A minibinder against a 14-3-3 domain-containing protein

We start with a 75-residue helical minibinder and its target, a 14-3-3 domain-containing protein from Euteleostomi.

Target sequence: MDKSDLVQNAKLAEQAERYDDMAAAMKAVTEGGVELSNEERNLLSVAYKNVVGARRSSWRFPKVPPTGRE

Starting design: PSYEEKLRALRELKDFINFAVENSPLPSYVEIVGNAYLDEAKKEDDLEIIRDLYLDFYQEVARDFPGVIERYLNR

Predicted starting complex, target first:
């Protein structure tokens, strides 16, 4: 897939708040091995900050939903 | 956790990020992704969650760049 298509997919995913898709698109851009532009660096950063933030939130409730226990 | 315990955990994560950047075939990718983890860890007050963030990043490096982990364990 062309690099510009991947970058466009990342931008569409961002607007849709689909950050897993955004991160996958930008990871694919990096796997092309070409130096990232400032725009591509920012898109990758935004994507992973959101993905990691969601993972952090899920770890606060890993086993039992809050129902009044603990 | 104490402020010092948090600073130590953040330092350990930052040190691992720097090592991975220096030893990976995609240093810009590792730096950007690692800094996303570090930024989330800085917002966190729970030491166990900070360590979970570190472990998650470590496992991503291990999946994507196993040679980095090999060098890390042999350093």
């Amino acid at each position: 897939m062309d690099k510009s298509d991947l970058v466009q997919n990342a931008k569409l995913a961002e607007q849709a708040e689909r950050y897993d898709d955004m991160a996958a698109a930008m990871k694919a851009v990096t796997e092309g091995g070409v130096e990232l532009s400032n725009e591509e660096r920012n898109l990758l950063s935004v994507a992973y900050k959101n993905v990691v933030g969601a993972r952090r939130s899920s770890w606060r409730f890993p086993k039992v939903p809050p129902t009044g226990r603990e | 956790p104490s402020y010092e315990e948090k600073l130590r955990a953040l330092r350990e994560l930052k040190d691992f990020i720097n090592f991975a950047v220096e030893n990976s075939p995609l240093p810009s990718y590792v730096e950007i992704v690692g800094n996303a983890y570090l930024d989330e860890a800085k917002k966190e007050d729970d030491l166990e969650i900070i360590r979970d963030l570190y472990l998650d990043f470590y496992q991503e490096v291990a999946r994507d760049f196993p040679g980095v982990i090999e060098r890390y364990l042999n350093r």

The binder meets the target mainly through its second and third helices. On helix 2, Y29, I32, V33, A36 and Y37 cover a stretch of target that includes L44, Y48 and V52. On helix 3, D52, L53 and D56 lie against the target's W59. The binder's acidic D39, E40, E44, D56, E60 and D64 pair with target lysines and arginines.

All structures here are computed, and every verdict on binding comes from a prediction about the interface, with nothing measured. Each variant mutates the incumbent, the best design so far, and is compared with it.

1. We begin with V33Y/D56E, and predicted affinity falls. Y33 touches the target's Y48 as valine did, and E56 keeps the salt bridge to target R55 and the contact with W59. The binder's D46 even gains a salt bridge to target R60. These contacts don't explain the loss, though larger side chains may fit less comfortably. The starting design remains the incumbent.

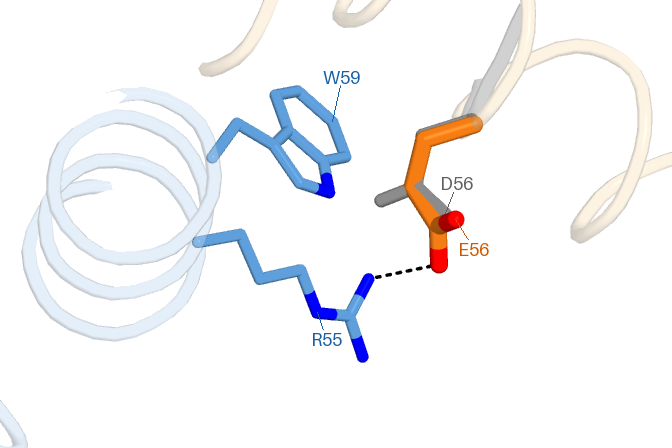
D56E beside target R55 and W59, with the old side chain in gray, the new one in orange and target residues in blue. Each close-up shows one of several predicted models, with close polar atoms joined by dashes; only those that persist from model to model count as bonds in the text.

2. With Y37F/D39W, predicted affinity hardly moves. F37 still rests on the target's V52 but has no hydroxyl to hydrogen-bond with R55. W39 leans against target K49, where aspartate made a salt bridge. Either those polar links matter little or the new packing makes up for them. Neither mutation is kept.

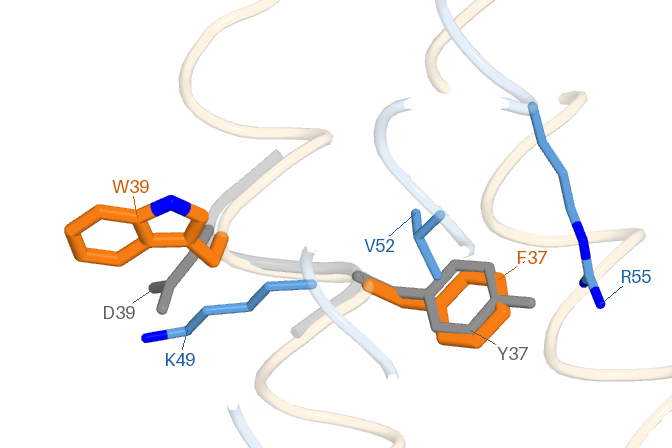
Y37F and D39W with target K49, V52 and R55.

3. V33F/L53D is far less likely to bind, by the model. F33 stays against the target's Y48. L53 lay against target R56 and W59, whereas D53 forms salt bridges with R55 and R56 and leaves the tryptophan. Charge pairing is plausibly a poor exchange for that hydrophobic cover, although the bulkier residue at 33 may share the blame.

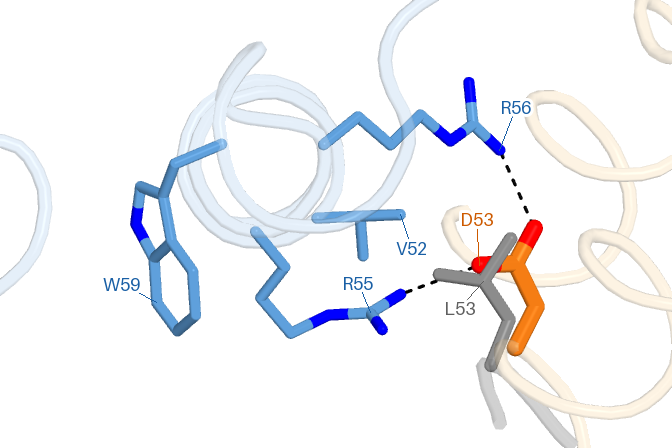
L53D among target V52, R55, R56 and W59.

4. Next comes D56Y/D64E, which lowers predicted affinity. Y56 still touches the target's R55 and W59, but a neutral ring cannot make aspartate's salt bridge. E64 keeps its pairing with target K27 while coming close to target E31, a like charge. Either change could be costly, and the incumbent stays.

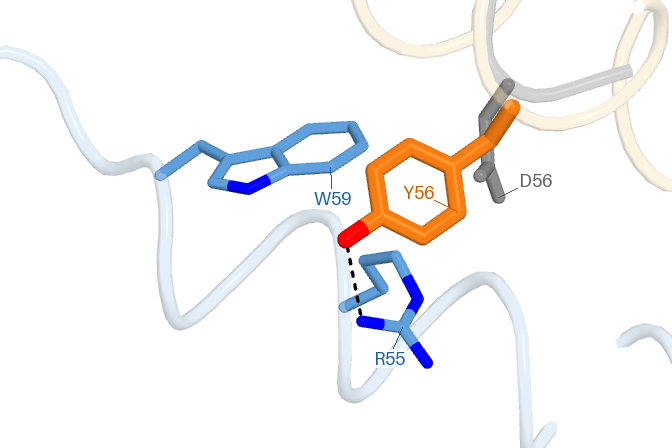
D56Y next to target R55 and W59.

5. For I32Q/D52E, predicted affinity again falls. The branched, nonpolar I32 nestles against the target's R41, L44 and S45, and glutamine holds on to L44 alone. E52 touches target W59 much as aspartate did. Lost packing at position 32 is the likelier cause, though the pair doesn't isolate it.

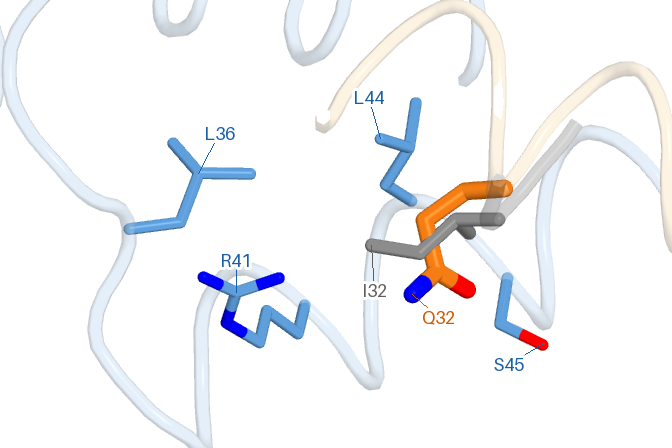
I32Q with target L36, R41, L44 and S45.

6. A36H/E44K sends predicted affinity sharply down. H36 keeps alanine's contacts with the target's Y48 and K49 and adds hydrogen bonding to S45. K44 loses glutamate's salt bridges to target R56 and R60 and finds no stable partner. The binder also moves, separating its E40 from the bridge with target R56, its I49 from R60 and its L53 from W59. A reversed charge beside arginines and a ring in an alanine's space could each drive that movement.

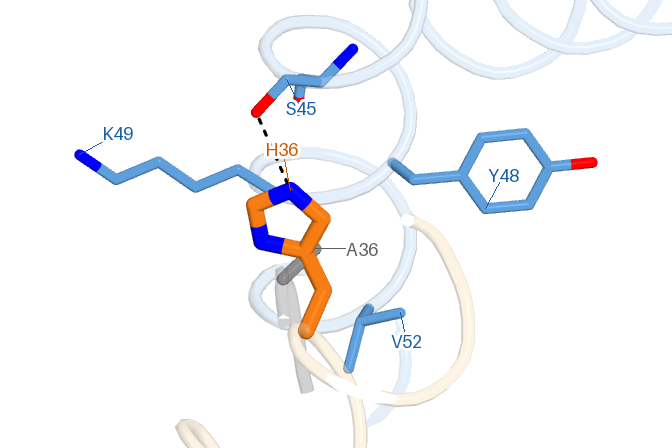
A36H among target S45, Y48, K49 and V52.

7. The model rates E44A/E60Y less likely to bind. A44 only grazes the target's R56, and the salt bridges to R56 and R60 are gone. Y60 trades a salt bridge with target R55 for packing and a hydrogen bond with Y48, while the binder's Y37 also lets go of R55. The new aromatic contact apparently cannot repay the loss of acids facing these arginines.

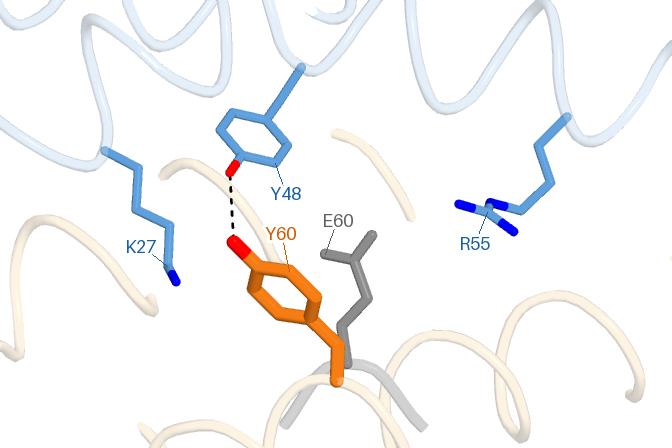
E60Y with target K27, Y48 and R55.

8. With I32Q/Y37R, predicted affinity drops steeply. The model cannot place this binder reliably, so we have no new contacts to read. In the incumbent, I32 lies against the target's R41, L44 and S45, and Y37 covers V52 and hydrogen-bonds to R55. Glutamine may weaken the first patch, while arginine would bring a positive charge near target R55.

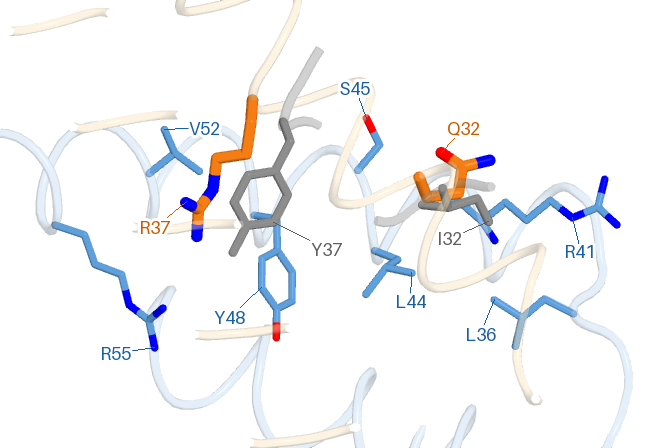
I32Q and Y37R with target residues including R41, L44, S45, V52 and R55.

9. E40K/D56W also brings a large fall in predicted affinity. K40 retains contact with the target's V52 but loses G53 and the salt bridge to R56. W56 touches target R55 and W59 with no charge to offer. The binder settles differently, and its E44 and I49 lose their links to target R60. Removing acids from such a basic surface probably hurts, and tryptophan's bulk may add to it.

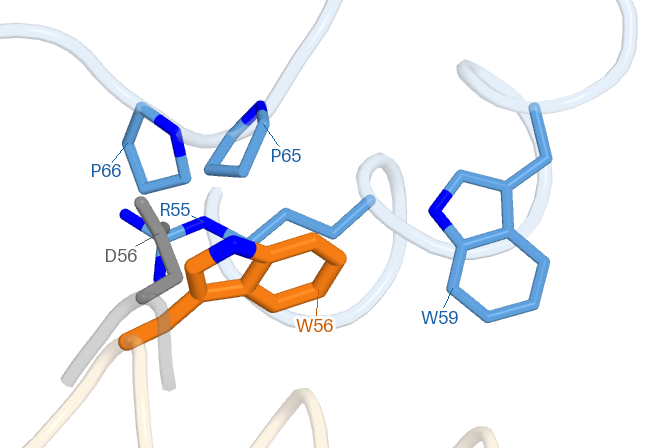
D56W with target R55, W59, P65 and P66.

10. L26K/S28Q leaves predicted affinity about level. L26 rested against the target's E31, and lysine merely brushes T30 and E31, forming no salt bridge. Q28 gives up serine's hydrogen bond to target R41 and reaches a target loop, touching E35 and hydrogen-bonding to the backbone of L36. The effects may cancel or may both be small, and the incumbent stands.

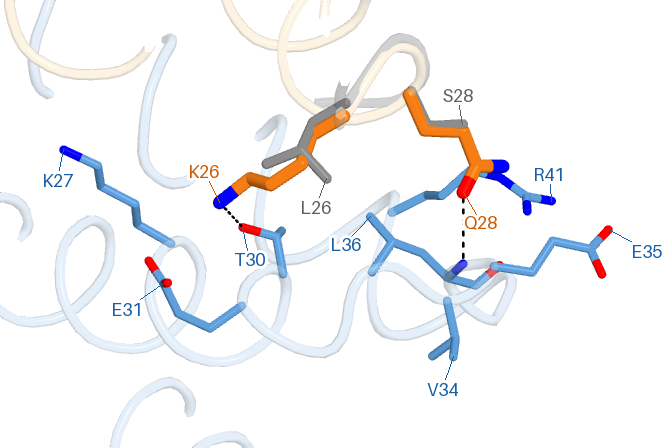
L26K and S28Q with target residues including T30, E31, E35, L36 and R41.

11. V33N/D64L is less likely to bind, by the model. N33 still meets the target's Y48, but sets a polar amide against the ring. L64 touches target K27 without aspartate's salt bridge. Larger and more polar replacements for V33 have now appeared in losing variants, which suggests a compact nonpolar residue suits it, though none was tested alone.

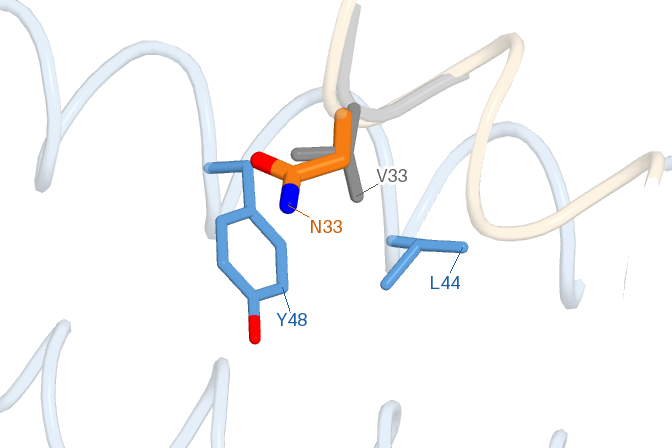
V33N beside target L44 and Y48.

12. Predicted affinity falls with A36S/L53P. S36 keeps alanine's contacts with the target's Y48 and K49. P53 touches target W59 but no longer R56. The binder's Y37, E40 and I49 pick up contact with W59, while its D56 loses the salt bridge to target R55. Proline lacks the backbone hydrogen a helix needs, so a distorted helix 3 is a reasonable guess.

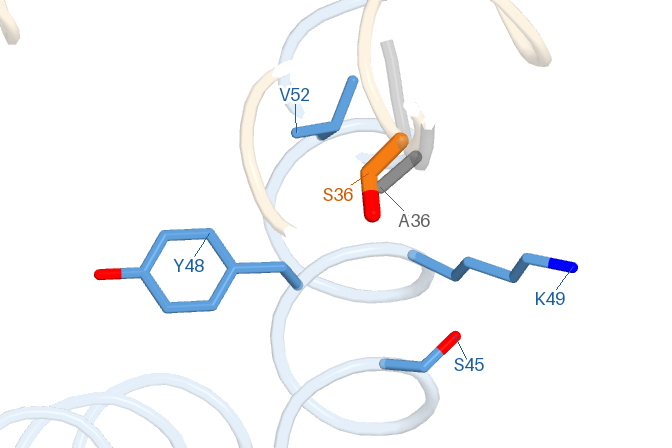
A36S among target S45, Y48, K49 and V52.

13. With S28Q/D46E, predicted affinity rises. Q28 again exchanges the hydrogen bond to the target's R41 for one to the backbone of L36, and now lies against both E35 and L36. E46 just reaches target R60, where aspartate had no lasting contact. Extra reach may help at either site. Since S28Q made no net difference alongside L26K, we cannot credit it alone. Both mutations pass into the new incumbent.

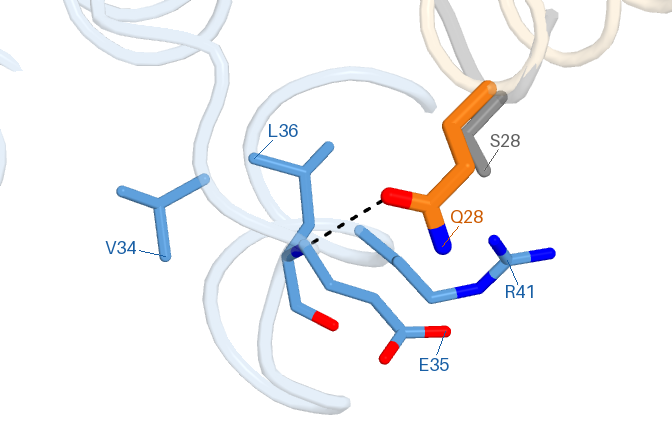
S28Q with target V34, E35, L36 and R41.

14. E40D/D56E makes binding far less likely, by the model, and no trustworthy placement emerges. In the incumbent, E40 runs along the target's V52 and G53 to pair with R56, while D56 pairs with target R55 beside W59. Both charges survive, but one side chain is shorter and the other longer. The inference is that geometry matters here as well as charge. We keep the incumbent.

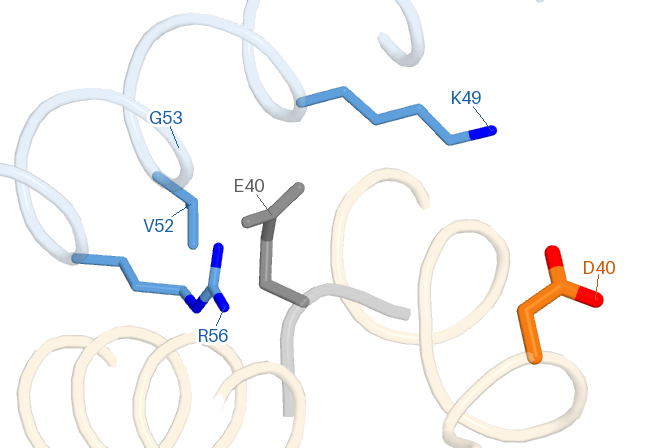
E40D, with the variant laid onto the earlier design's pose, near target K49, V52, G53 and R56.

15. K43E/D52L raises predicted affinity. L52 lies against the target's W59 as aspartate did, but offers the ring a nonpolar surface, and the binder's I49 now touches W59 too. Position 43 only skims target R56 before and after, yet glutamate replaces a like charge with an opposite one. Both changes make chemical sense, and we can't divide the credit. This variant becomes the incumbent.

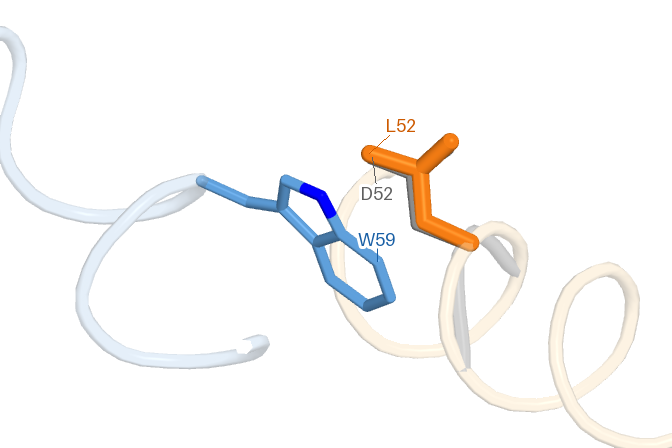
D52L against target W59.

16. E44D/D64N leaves predicted affinity essentially unchanged. The shorter D44 preserves the salt bridges to the target's R56 and R60, and the binder's E46 gains one to R60. N64 replaces the salt bridge to target K27 with a hydrogen bond. Keeping the same partners seems to be enough here, and neither mutation is carried forward.

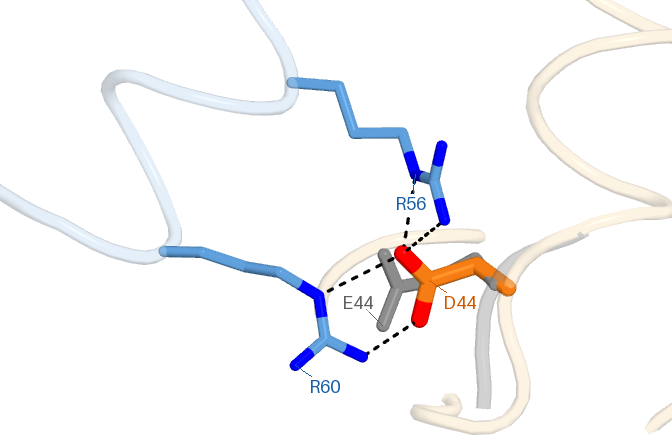
E44D with target R56 and R60.

The best design is therefore variant 15, which carries S28Q/K43E/D46E/D52L. Its predicted affinity is far above that of the start, and the model is confident in its interface.

Final design: PSYEEKLRALRELKDFINFAVENSPLPQYVEIVGNAYLDEAKEEDELEIIRLLYLDFYQEVARDFPGVIERYLNR

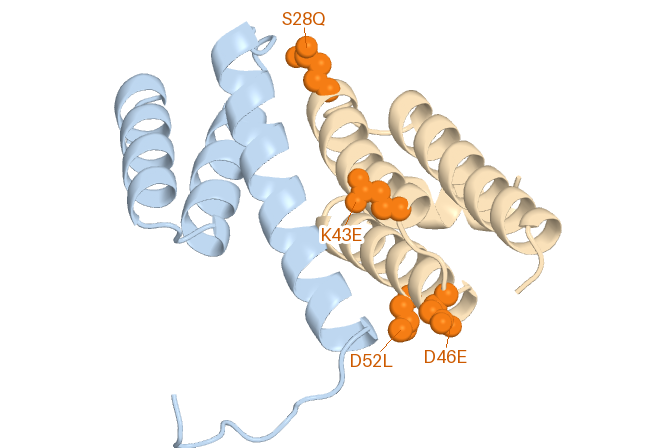
The final complex, with the target in pale blue, the binder in pale orange and side chains that differ from the start as orange spheres.

So what does this target want? Mutations always came in pairs, so the lessons for single positions are inferences. The predictions favor nonpolar cover for the target's L44, Y48 and V52, supplied by binder I32, a compact V33, a small A36 and an aromatic residue at 37. Binder Y29 contacts the same patch but was never varied. Around target W59, they favor hydrophobic side chains, here the binder's I49, L52 and L53.

For the target's R55, R56 and R60, the predictions favor acids on the binder: glutamate at 40 and 60, aspartate at 56, and either one at 44. Glutamates at 43 and 46 fit the same pattern, and glutamine at 28 reaches the target's loop backbone. Binder position 39 appears more forgiving, and 64 seems to accept aspartate or asparagine facing target K27.

The predictions argue against positive charges at binder positions 37, 40 and 44, bulky rings at 33, 36 and 56, polar replacements at 32 and 33, and aspartate or proline at 53. They also warn against changing side-chain length at 40 and 56, even when the charge is kept.